Client: The target is NAD(P)H-quinone oxidoreductase subunit O from Prochlorococcus marinus, with this sequence: MTDSIPKKPFKKGSLVFVDRENYIKSIEALASDDDLPNYVFEGPGEILSVKDEYAQVRWRRPVPDVWLKLDQLKEYTQ

My starting design is an antibody Fv: VH: QVQLVQSGAEVKKPGASVKVSCKASGYNFAIYAMHWVRQAPGQGLEWMGYINALSDEIKYNEKFKGKATMTSDTSASTAYMELSSLRSDDTAVYYCARGGYFRAQAAYWGQGTTVTVSS VL: DIVMTQSPSTLSASVGDRVTITCKASQSIYNELAWYQQKPGKAPKLLISDAKTLQSGVPSRFSGSGSGTEFTLTISSLQPDDFATYFCQQQYDQEWTFGQGTKLEIK

Predicted complex (target, then binder):
Amino acid sequence: MTDSIPKKPFKKGSLVFVDRENYIKSIEALASDDDLPNYVFEGPGEILSVKDEYAQVRWRRPVPDVWLKLDQLKEYTQ
Amino acid sequence: QVQLVQSGAEVKKPGASVKVSCKASGYNFAIYAMHWVRQAPGQGLEWMGYINALSDEIKYNEKFKGKATMTSDTSASTAYMELSSLRSDDTAVYYCARGGYFRAQAAYWGQGTTVTVSS
Amino acid sequence: DIVMTQSPSTLSASVGDRVTITCKASQSIYNELAWYQQKPGKAPKLLISDAKTLQSGVPSRFSGSGSGTEFTLTISSLQPDDFATYFCQQQYDQEWTFGQGTKLEIK
């Protein structure tokens, strides 16, 4: 319902967080592990690479880098 | 349903090679790392490394560099691990395990492939 | 590399017993620890992640505790299905290391 106008395209170095509404409805969420960490919804994560419709995101924690769909990400501002 | 199905048991002579396959279904193969874990008879679990198809990233446990070669075929949703110059102490069960999306863990494992190296 | 040390190596117990398995890390791994159960001829099954988070479908008699370098897995009332080998795994990085395992045997 609250779809916003797209911002500039994400690229390597972009700071992002996961859009909870878009993620929880996704195939990725359905196939994921049960354990859903809050830090991905808080951010920031840094985009390391973009390939196809996915971005590889690194979190500021000692956790695995993750490939997330671009339409599941929001720009982190702070 | 996430499922990992491995190729069948292998009996090999020392010096031979073996290639174990791990066919994935029920998820997007390219966005998860596939890990390989070894378990020698009566022993614990040893991490061998991972491959991530989308990034072309491969990381080996130093112990298995030169012994193991990991590859994948994204179009077939299949990961492979080849062991070269087999020795009797390579006898083990070899598992593929899908790395967690957000955590370093494995909720999904293949059934294991027994590789036996004997004269 | 992060070394995980489990104790005991073997534990004999009866149905209904409360059992505790310990895992020590060679450095702080905060709360980044998983527990697995493995039965003979089967792949490991993930029981607990992030030290304390029970995985879906795992009975509530299993619980995890600890942080930093010392962690425990507790089974509050042992059932016949719980006789297996248990492994801890540090989740601190993608270079997985496992404890040596604890074999839980029926007495």

Where does it sit?

Consultant: The site spans the target's acidic loop at Asp33 to Asp35, a loop around Pro62, strands carrying Lys51, Tyr54 and Trp67, and nearby helices. Numbering is sequential along each chain, not by an antibody scheme. Every structure and binding outcome here is computed, not measured.

Client: The first candidate changes heavy-chain Ala33 to Tyr, Leu54 to Ile and Tyr101 to Gln. Ala33 in CDR-H1 has no steady contact, Leu54 in CDR-H2 lies against target Lys51, Tyr54 and Trp67, and Tyr101 in CDR-H3 touches target Tyr23, Glu28, Ser32 and Val66 to Leu68. What is the expected outcome?

Consultant: Probably improved binding, so this becomes the template, the design that further mutations build on. Gln101 hydrogen bonds to target Tyr23 and Ser32 and, through its backbone, Asp33. Ile54 keeps leucine's contacts, and Tyr33 only grazes the target. The polar bonds may explain the gain, but no mutation is isolated.

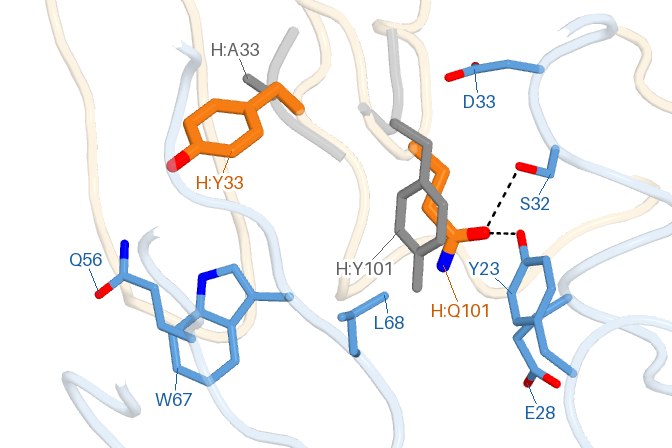
Heavy-chain Tyr101 to Gln and Ala33 to Tyr near target Tyr23, Ser32 and Gln56, with old side chains gray, new ones orange and target residues blue. Only one of the repeated predictions is pictured each time, with dashes for its possible hydrogen bonds; the description keeps to bonds found in a majority of the models.

Client: In CDR-H3, heavy-chain Arg103 forms a salt bridge with target Asp35, and Ala104 brushes target Pro64. True or false: changing Arg103 to Asn and Ala104 to Ile would outperform the template.

Consultant: False, it is predicted to underperform badly. The complex cannot be placed reliably, so new contacts are unknown. Removing a positive charge beside the acidic loop is a plausible cause, as is crowding by isoleucine.

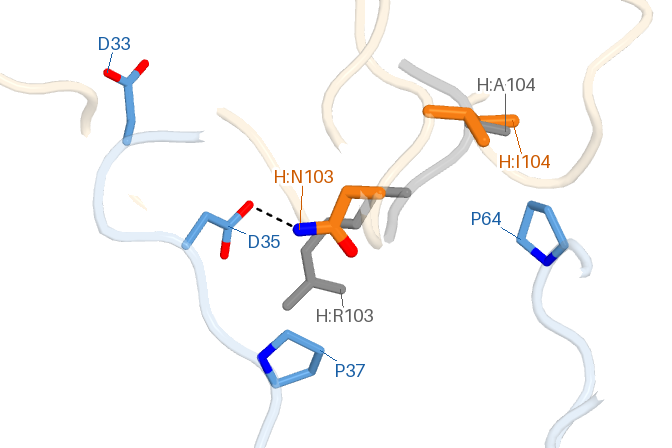
Heavy-chain Arg103 to Asn and Ala104 to Ile, with target Asp33, Asp35, Pro37 and Pro64.

Client: Heavy-chain Arg98 hydrogen bonds to the backbone of target Ala31, while in CDR-L3 light-chain Gln91 grazes target Pro64 and Gln94 rests against it. Is binding better after Arg98 to Leu, Gln91 to Tyr and Gln94 to Lys, or not?

Consultant: Not. It's predicted to be far worse, with no trustworthy arrangement to inspect. Leucine cannot make arginine's side-chain hydrogen bond, though the light-chain mutations may also contribute.

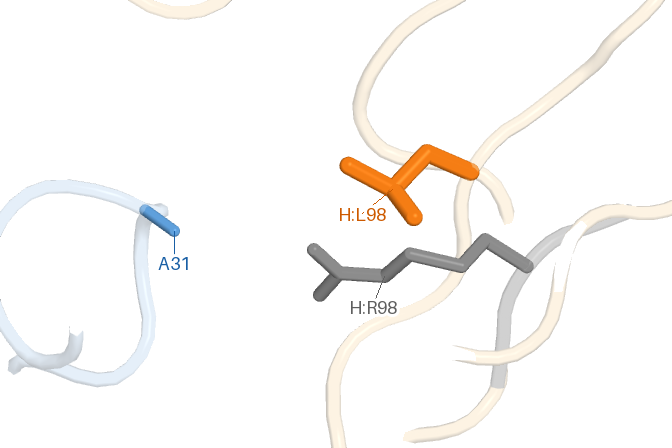
Heavy-chain Arg98 to Leu, with target Ala31.

Client: Heavy-chain Asp56 in CDR-H2 pairs with target Lys51, and heavy-chain Gln101 bonds to target Tyr23 and Ser32. What is expected from Asp56 to Gly with Gln101 to Leu?

Consultant: Probably much diminished binding. The modelled complex is uncertain, but neither replacement has a polar side chain to sustain those interactions, so either loss could matter.

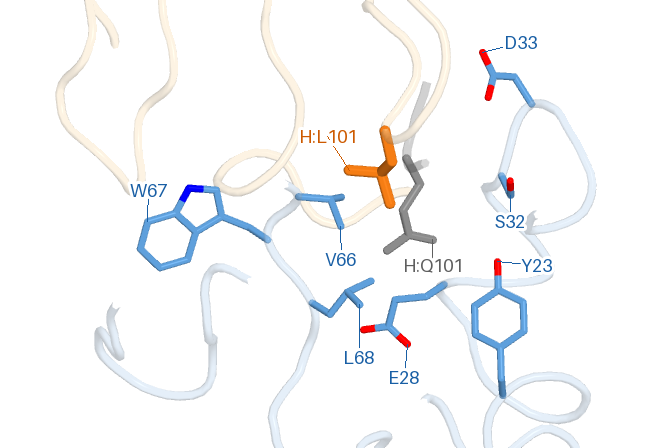
Heavy-chain Gln101 to Leu, with target Tyr23, Ser32 and Leu68.

Client: Heavy-chain Ile54 sits against target Lys51, Tyr54 and Trp67, and heavy-chain Arg103 pairs with target Asp35. True or false: Ile54 to Trp with Arg103 to Asn would beat the template.

Consultant: False, it is expected to fall far short, again without a dependable structure. Both candidates with Asn103 fare badly, which casts suspicion on losing the arginine without proving it.

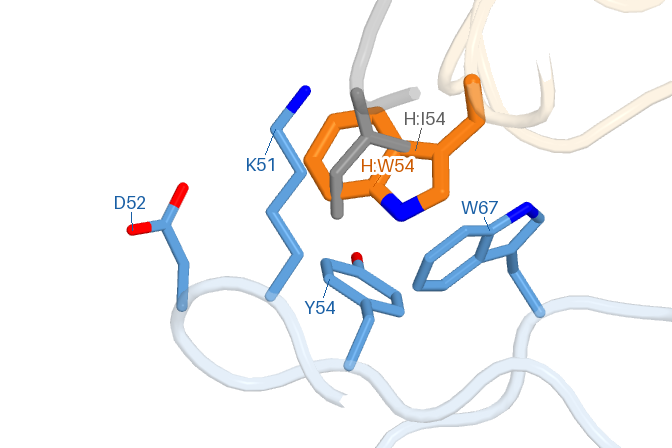
Heavy-chain Ile54 to Trp, with target Lys51, Tyr54 and Trp67.

Client: Heavy-chain Gly26 in CDR-H1 skims target Ala31, and heavy-chain Ile54 still covers that lysine and aromatic patch. Is binding better after Gly26 to Met and Ile54 to Gln?

Consultant: No, it's predicted to be worse. Met26 remains marginal. Gln54 adds a hydrogen bond to the backbone of target Lys51 and still meets Trp67, but loses the packing against Lys51 and Tyr54. That patch seems to prefer a hydrophobic partner.

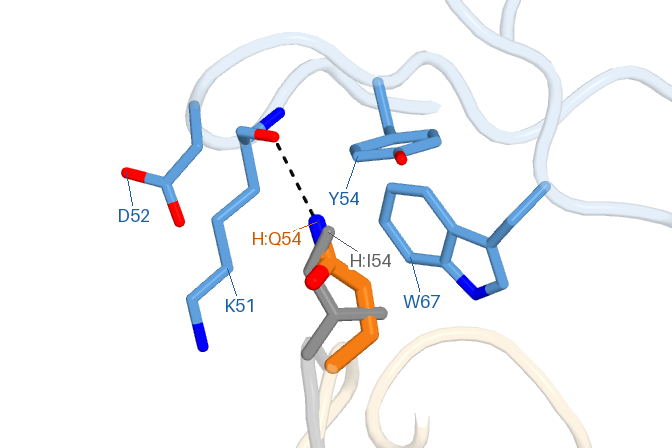
Heavy-chain Ile54 to Gln, with target Lys51, Tyr54 and Trp67.

Client: Heavy-chain Gln101 bonds to target Tyr23 and Ser32, light-chain Tyr30 in CDR-L1 leans on target Pro62, and light-chain Gln55 in CDR-L2 brushes target Asp34. What should I expect from Gln101 to Arg, Tyr30 to Ser and Gln55 to Arg?

Consultant: Diminished binding is the prediction. Arg55 gains a salt bridge to target Asp35, but Arg101 trades glutamine's bonds for contacts with target Asp34, Val66 and Trp67, and Ser30 leaves the proline. Extra positive charge apparently does not cover those losses.

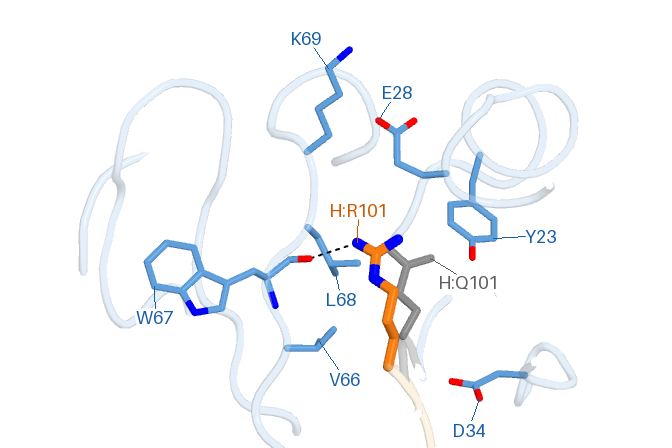
Heavy-chain Gln101 to Arg, with target Asp34, Val66 and Trp67.

Client: Heavy-chain Gln105 in CDR-H3 just reaches target Asp33, and light-chain Gln94 rests on target Pro64. True or false: Gln105 to Tyr with Gln94 to Glu would outperform the template.

Consultant: False, it is predicted to underperform. Tyr105 adds no close contact, and Glu94 loses the proline. An acid may be unwelcome near target Asp65, although CDR-H3 contacts shift too.

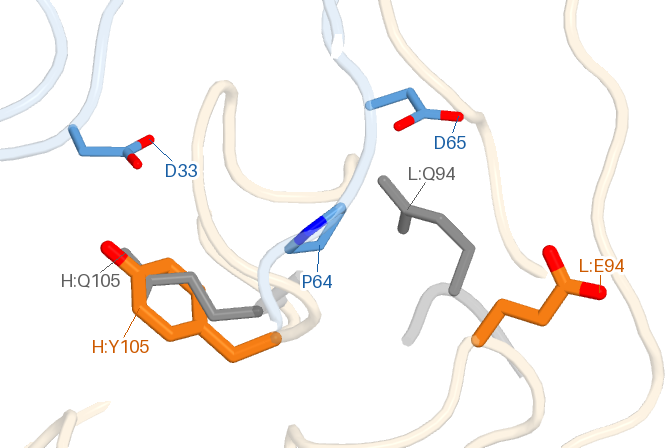
Light-chain Gln94 to Glu and heavy-chain Gln105 to Tyr, with target Asp33, Pro64 and Asp65.

Client: Heavy-chain Asn52 in CDR-H2 grazes target Trp67, and light-chain Glu32 in CDR-L1 grazes target Pro62 and Val63. Is binding better after Asn52 to Val and Glu32 to Tyr, or not?

Consultant: Better, yes, by a large predicted margin, and this becomes the template. Tyr32 settles against target Pro62 and Val63, while Val52 stays peripheral. Heavy-chain Arg103 gains a salt bridge to target Asp33, and heavy-chain Asp56 loses its own to target Lys51. A ring probably suits the nonpolar proline and valine better than a carboxylate does, though Val52 may share the credit.

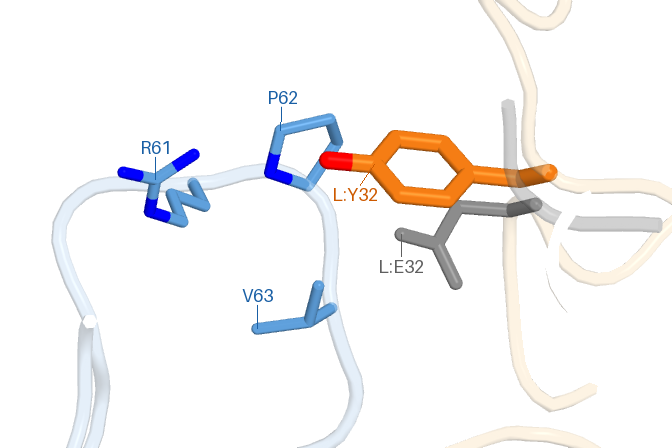
Light-chain Glu32 to Tyr, with target Arg61, Pro62 and Val63.

Client: Next come heavy-chain Tyr33 to Asn, Ile54 to Phe and Gln101 back to Tyr. Tyr33 skims target Asp65, Ile54 covers the patch around target Trp67, and Gln101 bonds to target Tyr23 and Ser32. What is the expected outcome?

Consultant: Probably diminished binding. Asn33 makes no lasting contact, and Phe54 keeps isoleucine's partners. Tyr101 bonds to the backbone of target Trp67 but lacks the bonds to Tyr23 and Ser32. That fits a preference for glutamine, without isolating it.

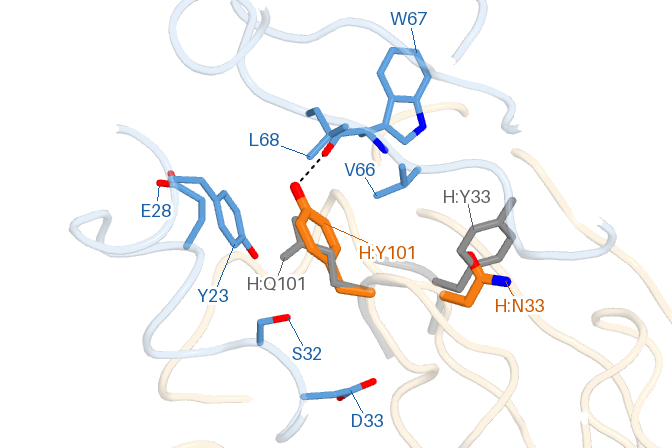
Heavy-chain Gln101 to Tyr and Tyr33 to Asn, with target Tyr23, Ser32 and Trp67.

Client: Heavy-chain Ile31 in CDR-H1 lies against target Tyr54 and Trp67, and heavy-chain Arg98 bonds to target Ala31. True or false: Ile31 to Val with Arg98 to Met would beat the template.

Consultant: False, its predicted binding is weaker. Val31 keeps the aromatic partners, but Met98 loses the hydrogen bond, and heavy-chain Arg103 loses its bridge to target Asp35. Replacing Arg98 looks the likelier cause.

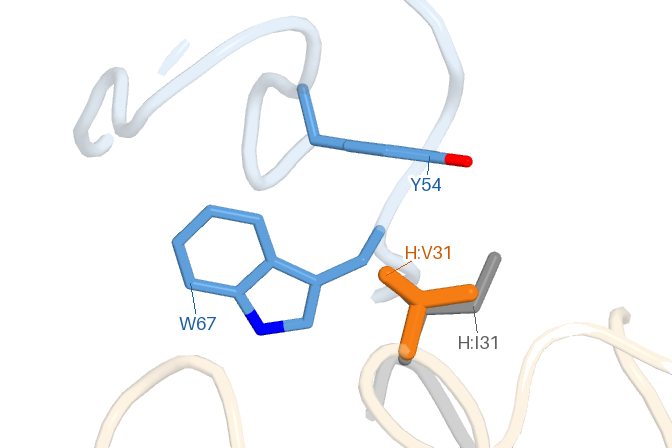
Heavy-chain Ile31 to Val, with target Tyr54 and Trp67.

Client: Light-chain Asp50 in CDR-L2 has no stable contact, and heavy-chain Ile54 meets target Lys51, Tyr54 and Trp67. Is binding better after Asp50 to Tyr and Ile54 to Phe?

Consultant: No, it's computed to be worse. Phe54 keeps the same partners, and Tyr50 only brushes target Tyr39 and Val63. Some CDR-H3 contacts shift, but nothing clearly explains the decline.

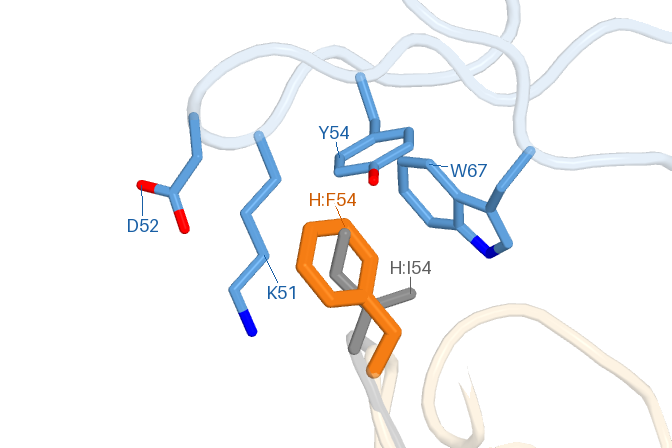
Heavy-chain Ile54 to Phe, with target Lys51, Tyr54 and Trp67.

Client: Heavy-chain Tyr33 skims target Asp65, and light-chain Tyr32 rests on target Pro62 and Val63. What is expected from Tyr33 to Arg with Tyr32 to Ile?

Consultant: Probably slightly improved binding, making this the template. Arg33 hydrogen bonds to the backbone of target Asp65, while Ile32 touches its loop only lightly. Heavy-chain Gln101 swaps its bond to target Tyr23 for one to the Trp67 backbone, and heavy-chain Gln105 bonds to target Asp33. The new bonds may just outweigh the lost packing.

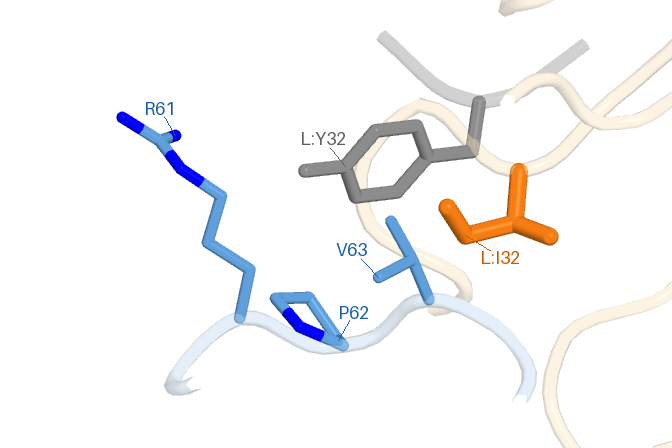
Light-chain Tyr32 to Ile, with target Arg61, Pro62 and Val63.

Client: Light-chain Ile32 now grazes target Pro62 and Val63, and heavy-chain Ile54 keeps its patch around target Trp67. True or false: Ile32 to Val with Ile54 to Trp would outperform the template.

Consultant: False, the two are predicted to roughly tie, so the template stays. Trp54 also reaches target Asp52 and Val32 sits against target Pro62, but heavy-chain Arg103 loses its bridge to target Asp35, perhaps cancelling the gains. Tryptophan seems tolerable, which further implicates Asn103 in their earlier pairing.

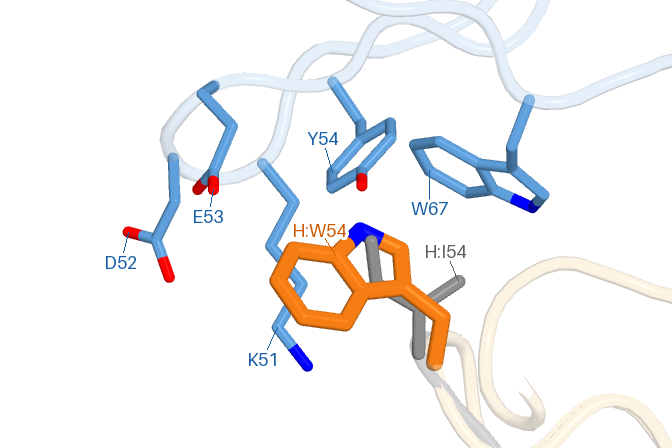
Heavy-chain Ile54 to Trp, with target Lys51, Asp52, Tyr54 and Trp67.

Client: Heavy-chain Met34 in CDR-H1 has no regular target contact, while heavy-chain Gln101 bonds to target Ser32, Asp33 and Trp67. Is binding better after Met34 to Leu and Gln101 to Ile, or not?

Consultant: Not. It's predicted to be far worse. Ile101 keeps the backbone bond to target Asp33 and contact with Val66, but loses the bonds to Ser32 and Trp67. That is the likely cost, though Leu34, still off the interface, could act indirectly.

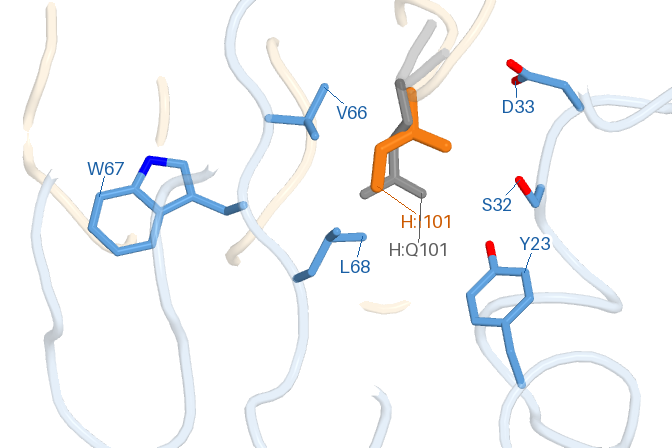
Heavy-chain Gln101 to Ile, with target Ser32, Asp33, Val66 and Trp67.

Client: Which design is best overall?

Consultant: The current template, predicted to bind far better than the start. It carries heavy-chain Ala33 to Arg, Asn52 to Val, Leu54 to Ile and Tyr101 to Gln, plus light-chain Glu32 to Ile: VH: QVQLVQSGAEVKKPGASVKVSCKASGYNFAIYRMHWVRQAPGQGLEWMGYIVAISDEIKYNEKFKGKATMTSDTSASTAYMELSSLRSDDTAVYYCARGGQFRAQAAYWGQGTTVTVSS VL: DIVMTQSPSTLSASVGDRVTITCKASQSIYNILAWYQQKPGKAPKLLISDAKTLQSGVPSRFSGSGSGTEFTLTISSLQPDDFATYFCQQQYDQEWTFGQGTKLEIK

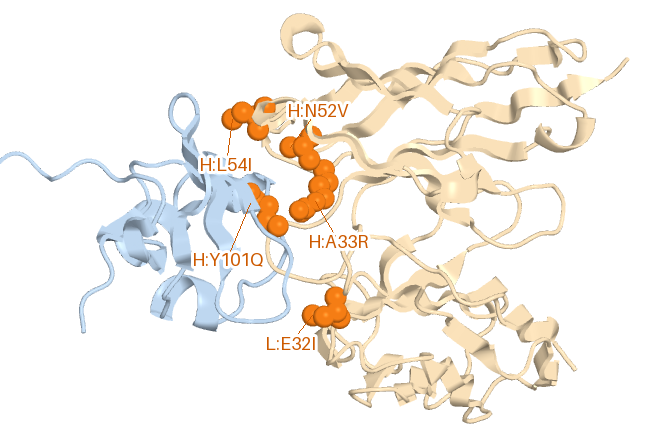
The final complex, with the target pale blue, the binder pale orange and side chains that differ from the start as orange spheres.

Client: So what does this target want from a binder?

Consultant: Mutations always come in groups here, so each preference is an inference. The predictions favor a heavy-chain CDR-H3 with Arg98 bonding to target Ala31, Gln101 bonding to target Ser32 and Trp67, and a positive Arg103 facing the acidic loop. Heavy-chain Phe102, never varied, lies against hydrophobic target Leu36, Pro37, Val40, Val66 and Leu68.

Around that core, they favor hydrophobic side chains at heavy-chain 31 and 54 against target Tyr54 and Trp67, and perhaps a long hydrogen-bond donor at heavy-chain 33. Near target Pro62, they favor keeping light-chain Tyr30 and placing an uncharged, largely nonpolar residue at light-chain 32.

They argue against replacing heavy-chain Arg98, Gln101 or Arg103, making heavy-chain 54 polar, or putting acids at light-chain 32 or 94. Extra bulk at heavy-chain 54 brings no predicted gain.